# Substitutions in a minibinder against ApbE

The target was the bacterial thiamine biosynthesis protein ApbE.

Target sequence: MYEKRFYREYMKPNDFINFTVIEQESDLHISAKCNLDKEAKQYLLKYREEIKDYASLHKDFYTSLIPLESSKNATELIKHMIQASSFAKVGPMATVAGAISQYVGLSLLQYTDEIIIENGGDIFIKTTHKKKILVYAGNSPFSNKIALSISPEDTPLGICTSAGKVGHSLSFGRADAIVVLSKDTLLADGVATAIGNMIVTSEDIHKGIAYGKSIEGIEGLLIIIDDKMGTWGNITFVQP

Starting binder sequence: MTKKEKIVDLTLRILNLIGIYIEEEEIEKHSEEKLEDMLKGSLYLFKSLLKSDQEKEDLDAFKKEYEEIKKE

Modelled complex:
Amino acid sequence: MYEKRFYREYMKPNDFINFTVIEQESDLHISAKCNLDKEAKQYLLKYREEIKDYASLHKDFYTSLIPLESSKNATELIKHMIQASSFAKVGPMATVAGAISQYVGLSLLQYTDEIIIENGGDIFIKTTHKKKILVYAGNSPFSNKIALSISPEDTPLGICTSAGKVGHSLSFGRADAIVVLSKDTLLADGVATAIGNMIVTSEDIHKGIAYGKSIEGIEGLLIIIDDKMGTWGNITFVQP
Amino acid sequence: MTKKEKIVDLTLRILNLIGIYIEEEEIEKHSEEKLEDMLKGSLYLFKSLLKSDQEKEDLDAFKKEYEEIKKE
Repeated sequence: MYEKRFYREYMKPNDFINFTVIEQESDLHISAKCNLDKEAKQYLLKYREEIKDYASLHKDFYTSLIPLESSKNATELIKHMIQASSFAKVGPMATVAGAISQYVGLSLLQYTDEIIIENGGDIFIKTTHKKKILVYAGNSPFSNKIALSISPEDTPLGICTSAGKVGHSLSFGRADAIVVLSKDTLLADGVATAIGNMIVTSEDIHKGIAYGKSIEGIEGLLIIIDDKMGTWGNITFVQP
Repeated sequence: MTKKEKIVDLTLRILNLIGIYIEEEEIEKHSEEKLEDMLKGSLYLFKSLLKSDQEKEDLDAFKKEYEEIKKE
């Protein structure tokens, strides 16, 4: 079970409301101009069923830790998960939290022009105003000390997190926080997972940055372990 | 040095002192508005992590340097 780490209420409302939609392991925290809980639940169920249906026909989809080939029966969501995980060199399910955030978020943009969806630390954001995203890094001195400034012209944007020390995931890394920015939230999620498996000591920060930087579509990286941080790309630190 | 170059240099020095590693190129490429935001964020973060009287003096020196840069 993944613990919630970026769910701080730093999204100061400009007529925004917050609501939660839950289906089994998916726990979506949504900020929007109106209550879309019924629409969000409908799309969450739709995309979860697409994943379940595909996995019922492809035994290794849920379990693979490595890239898979798509089949001609794959939906657009499934093809995207397979492609993003292939670029990140991880299994398709490493992209699932980002996939749900992005696809539900894109679907809800039919009803509103701004949305923030957080699923287990994986954020899809579309906004017309600057927003701050708090960085939570467990017991690191950096935890809750900084926010990322997100400009509206850079959205829609995926902001995905991973950590080795925090949560109940099967990660083998030791990082306190890994944050990856991409216009493709599925790619950001897969890359955050991949980097998470690489970072054991602060000396591994350079390897994680080099890895994420090498992947086309990654726009920003932040890696925290203990009292050290590495960063690359479109990362702007501001006061929380 | 230009104003932008001074902002980049000051930001990098502050970040390195608090254990944040970034290539200078990754700071330089931003607009002046983003560079000033990054510098202000780095000053805030340095202040929030202070442990000693020496670091308090360092913060005051960094703030004075930024005020001088703004006059340009």

Every structure and every effect on binding described here was computed rather than measured.

## Step 1: Ile18→Ala/Lys34→Gln

In the binder's first helix, Ile18 only grazed target Phe142 and Asp227, while Lys34, in the third helix, formed a salt bridge with target Asp154. Together, the substitutions were predicted to stabilize the complex greatly, and both were carried forward.

Ala18 stayed peripheral. Gln34 gave up the salt bridge and rested against target Thr236, and binder His30 gained hydrogen bonds to that threonine and the backbone of target Ile235. This closer fit probably outweighed the contacts lost elsewhere, though neither substitution could be credited alone.

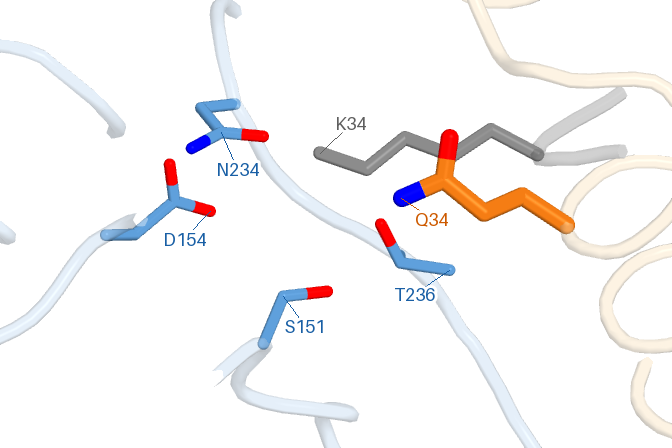
Lys34→Gln near target Ser151, Asp154, Asn234 and Thr236, with the old side chain gray, the new one orange and target residues blue. These views use one predicted model apiece and draw its polar contacts as dashes; the discussion ignores those that don't recur across predictions.

## Step 2: Glu26→Ile/Lys29→Tyr

Both positions lay in the binder's second helix. Glu26 leaned on target Trp232 and hydrogen-bonded to the backbone of target Gly233, a residue Lys29 also touched. The pair was predicted to destabilize the complex and was dropped.

Tyr29 reached target Gly233 and Asn234, but Ile26 made no lasting contact. An isoleucine side chain cannot accept a hydrogen bond, which may explain the setback.

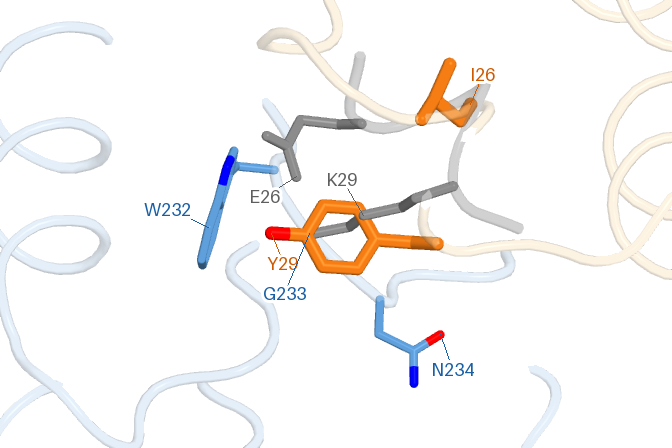
Glu26→Ile/Lys29→Tyr beside target Trp232, Gly233 and Asn234, with the old binder overlaid on the new pose.

## Step 3: Gly41→Ala/Ser48→Glu

Along the binder's third helix, Gly41 scarcely reached target Val238 and Gln239, and Ser48 lay against target Lys145. A more stable complex was predicted, so this design became the running best.

Ala41 nestled against target Phe237, Val238 and Gln239, while Glu48 kept the lysine contact without forming a salt bridge. Binder Asp37 also met target Val238, and binder Glu26 gained a hydrogen bond to target Trp232. Alanine plausibly filled a small gap and steadied the helix, although its share was not isolated.

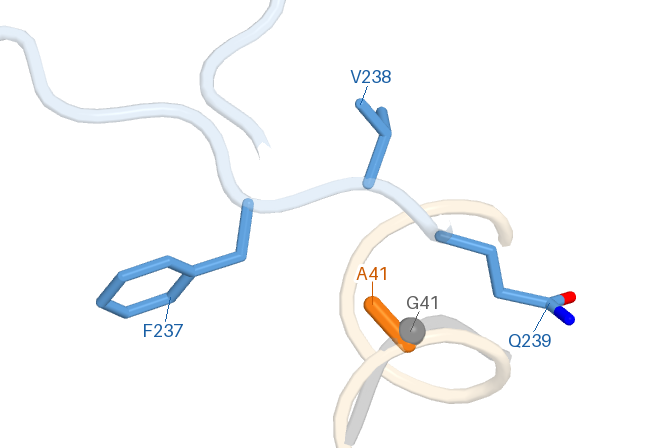
Gly41→Ala with target Phe237, Val238 and Gln239.

## Step 4: Glu26→Gln/Asp37→Tyr

Binder Glu26 was hydrogen-bonded to target Trp232 and Gly233, and binder Asp37 touched target Val238. Replacing both was predicted to destabilize the complex, leaving the running best unchanged.

Gln26 kept the tryptophan packing and the bond to the glycine backbone, but lost the hydrogen bond to the tryptophan. Tyr37 made only glancing contact. Either the missing charges or a poorly seated aromatic ring could have been responsible.

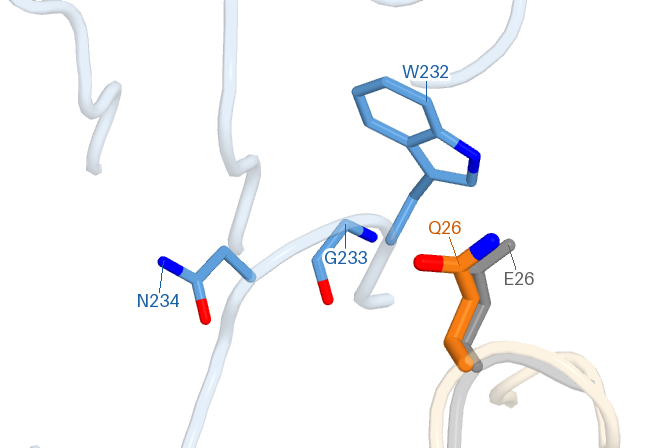
Glu26→Gln next to target Trp232, Gly233 and Asn234.

## Step 5: Ile20→Val

Ile20, in the loop after the binder's first helix, sat against target Phe142 and Met229. Shortening it to valine was predicted to stabilize the complex, and Val20 joined the running best.

Valine kept the same hydrophobic partners, and binder Tyr44 picked up a contact with target Lys145. The gain belonged to this substitution alone, but the contacts did not clearly explain it. Perhaps the smaller branched side chain fitted the patch with less strain.

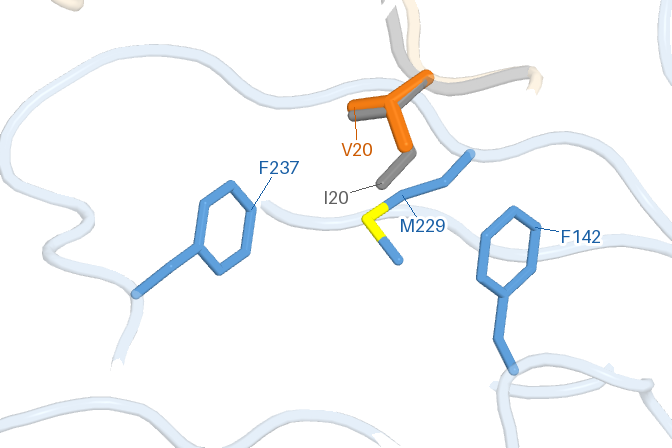
Ile20→Val among target Phe142, Met229 and Phe237.

## Step 6: Leu15→Arg/Glu26→Thr

From the binder's first helix, Leu15 contacted target Phe237, while binder Glu26 engaged target Trp232 and Gly233. The prediction was a large destabilization, and neither substitution was kept.

Arg15 still met the phenylalanine, but Thr26 merely touched the glycine, without a hydrogen bond. Binder His30, Gln34 and Met38 also lost contacts along target residues 235 to 237. A charge in a hydrophobic site and a shortened reach at position 26 were both likely penalties.

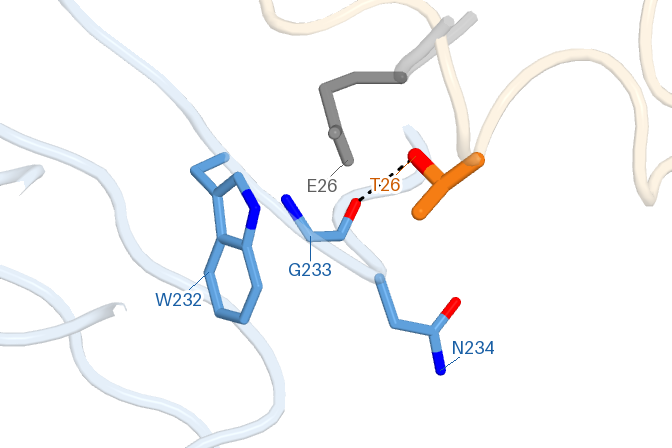
Glu26→Thr alongside target Trp232, Gly233 and Asn234.

## Step 7: Gly19→Met/Met38→Arg

Binder Gly19 paired backbone to backbone with target Met229, and Met38, on the binder's third helix, lay across target Thr236 and Phe237. These substitutions were predicted to destabilize the complex severely and were discarded.

Met19 preserved the backbone bond and added contact with target Lys228, whereas Arg38 hardly reached the target. Binder Glu26 and His30 lost their bonds to the target backbone. Arginine was probably a poor substitute for methionine on this nonpolar surface, though removing glycine may also have strained the loop.

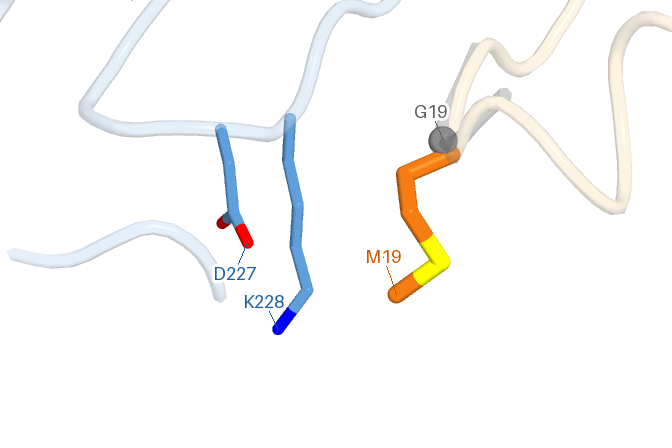
Gly19→Met near target Asp227 and Lys228.

## Step 8: Asp37→Leu/Lys40→Arg

On the binder's third helix, Asp37 touched target Val238 and Lys40 brushed target Gln239. Predicted stability was essentially unchanged, so the running best stood.

Leu37 and Arg40 reproduced the old contacts. A hydrophobic side chain beside the valine brought no evident reward, suggesting that these positions lay on the exposed rim of the interface.

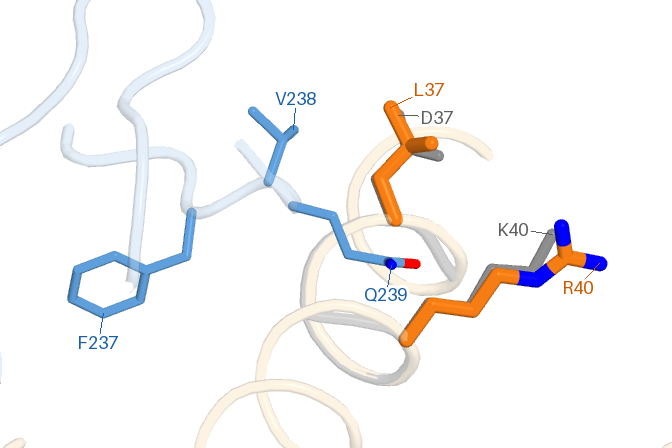
Asp37→Leu/Lys40→Arg with target Phe237, Val238 and Gln239.

## Step 9: Glu26→Phe

This step changed only binder Glu26, which rested on target Trp232 and bonded to the backbone of target Gly233. Phenylalanine was predicted to destabilize the complex and was not adopted.

The ring found no steady partner, even with a tryptophan nearby. New contacts elsewhere, including a salt bridge from binder Glu48 to target Lys145, did not compensate. The site appeared to favor a flexible hydrogen-bond acceptor over aromatic bulk.

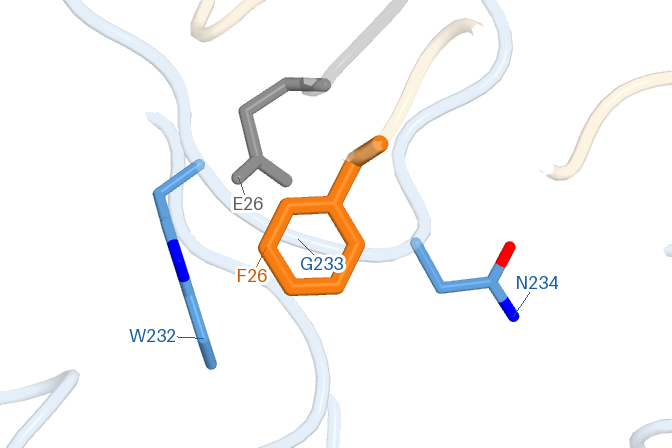
Glu26→Phe beside target Trp232, Gly233 and Asn234.

## Step 10: Gln34→Glu/Lys40→Arg

Binder Gln34 lay against target Thr236, while binder Lys40 skimmed target Gln239. The pair was predicted neither to stabilize nor to destabilize the complex appreciably, and it was set aside.

Glu34 held the threonine contact and Arg40 remained marginal. Glutamate and glutamine are nearly the same shape, so fit may have mattered more than charge at position 34.

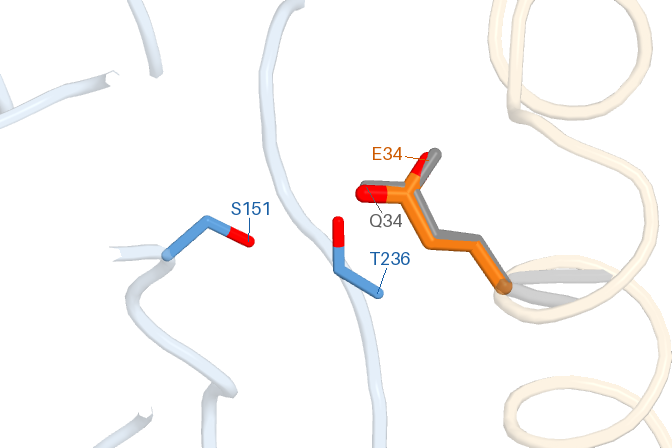
Gln34→Glu near target Ser151 and Thr236.

## Step 11: Leu15→Trp/Glu48→Tyr

Binder Leu15 and Glu48 contacted target Phe237 and Lys145, respectively. With aromatic residues at both positions, the complex was predicted to be far less stable, and the running best was retained.

Trp15 touched target Thr231 as well as Phe237, and Tyr48 stayed on the lysine. However, binder His30 came away from target Thr236, and binder Ala41 from target Gln239. The bulky indole may have pushed neighboring parts of the interface apart, although a cost from the tyrosine could not be excluded.

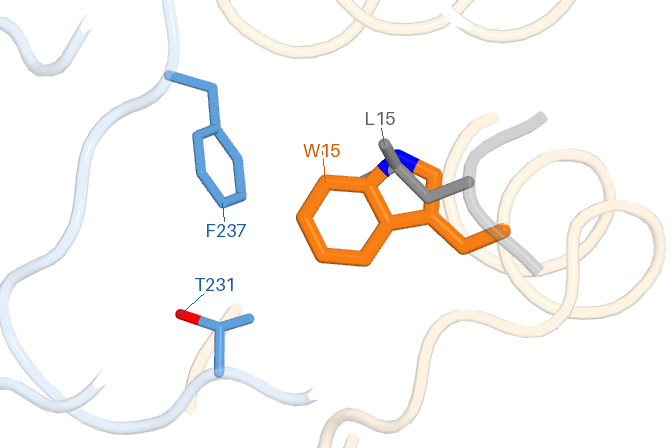
Leu15→Trp with target Thr231 and Phe237.

## Step 12: Gly19→Asn/Ala41→Tyr

Binder Gly19 made its backbone bond to target Met229, and binder Ala41 fitted against target Phe237, Val238 and Gln239. This combination was predicted to destabilize the complex and went no further.

Both new residues added hydrogen bonds, Asn19 to target Asp227 and Tyr41 to the backbone of target Lys145. Meanwhile, binder Leu15 lost target Phe237, and binder His30 lost its bonds to target Ile235 and Thr236. The larger side chains seemed to gain local contacts at the expense of the overall fit.

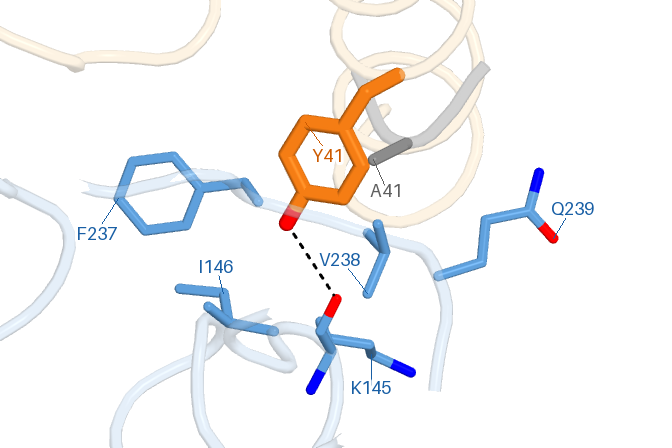
Ala41→Tyr among target Lys145, Ile146, Phe237, Val238 and Gln239.

## Step 13: Val20→Asn/Glu26→Pro

Binder Val20 covered target Phe142 and Met229, while binder Glu26 held on to target Trp232 and Gly233. A steep loss of stability was predicted, and both substitutions were rejected.

Asn20 made only faint contact, Pro26 had no steady partner, and the backbone bond between binder Gly19 and target Met229 disappeared. A polar amide probably suited the hydrophobic patch poorly, and proline may also have distorted the second helix.

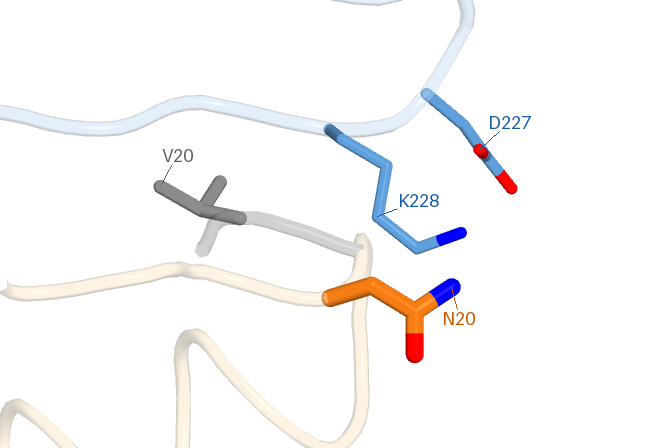
Val20→Asn near target Asp227 and Lys228, with the old binder superimposed on the new pose.

## Step 14: Tyr21→Ala

In the binder's loop, Tyr21 touched target Ile205 and formed backbone hydrogen bonds with target Met229 and Thr231. Removing the ring made little difference to predicted stability, and the running best kept its tyrosine.

Ala21 lost the isoleucine contact but preserved the pairing with the target strand. This position apparently contributed mainly through its backbone.

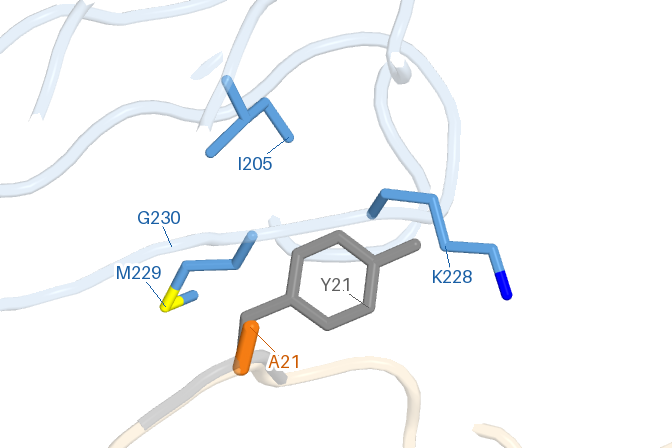
Tyr21→Ala alongside target Ile205, Lys228, Met229 and Gly230.

## Step 15: Lys40→Leu

Binder Lys40 had only a marginal contact with target Gln239. Leucine was predicted to leave the complex about as stable as before and was not carried forward.

Leu40 was just as loosely engaged. Together with the arginine variants, this suggested that the target was largely indifferent to charge here.

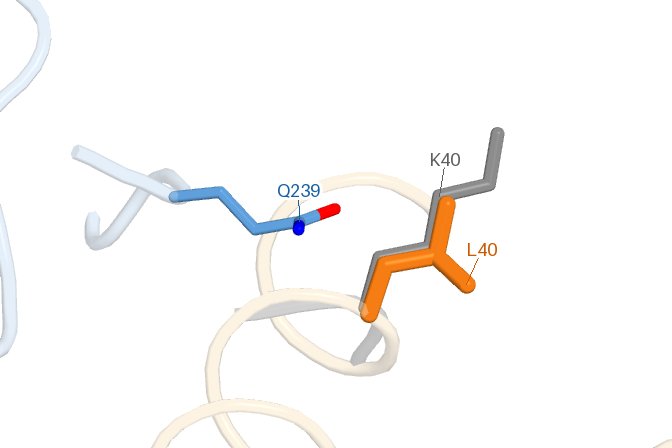
Lys40→Leu next to target Gln239.

## Step 16: Ile22→Thr

Ile22, in the binder's loop, lay just within reach of target Thr231. The predicted effect of threonine was neutral, so the running best stayed in place.

Thr22 hydrogen-bonded to both the backbone and the side chain of target Thr231. Those bonds may only have repaid the cost of taking the polar groups away from water.

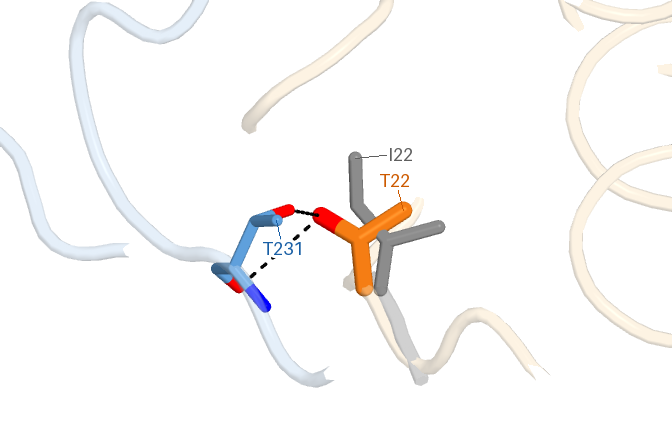
Ile22→Thr beside target Thr231.

## The final design and what the predictions favored

The best design overall came from step 5 and carried Ile18→Ala/Ile20→Val/Lys34→Gln/Gly41→Ala/Ser48→Glu. Its interface was modelled with confidence, and its complex was predicted to be far more stable than the starting one.

Final binder sequence: MTKKEKIVDLTLRILNLAGVYIEEEEIEKHSEEQLEDMLKASLYLFKELLKSDQEKEDLDAFKKEYEEIKKE

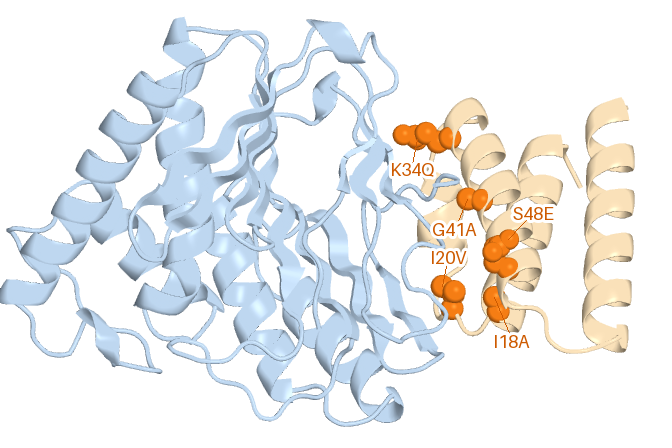
The final complex, with the target pale blue, the binder pale orange and side chains that differ from the start as orange spheres.

The predictions favored a binder whose backbone at positions 19 and 21 paired with the target strand at Met229 and Thr231. Around that pairing, they favored modestly sized nonpolar side chains: binder Val20 against target Phe142 and Met229, and binder Leu15, Met38 and Ala41 around target Phe237. Binder Tyr44, Leu45 and Leu49 extended the interface but were never varied.

On the polar side, the preferred arrangement had binder Glu26 at target Trp232 and Gly233, binder His30 bonded to target Ile235 and Thr236, and glutamine or glutamate at binder position 34. His30 was never substituted, but it lost hydrogen bonds in several designs predicted to be less stable. The side chains at binder positions 21, 22 and 40 tolerated the replacements tried.

The predictions argued against replacing binder Glu26 or Gly19, placing charged or polar residues at positions 15, 20 or 38, and putting large aromatics at 15 or 41, although most of that evidence came from paired substitutions. Extra hydrogen bonds did not by themselves improve predicted binding, and small adjustments that preserved the existing fit fared best.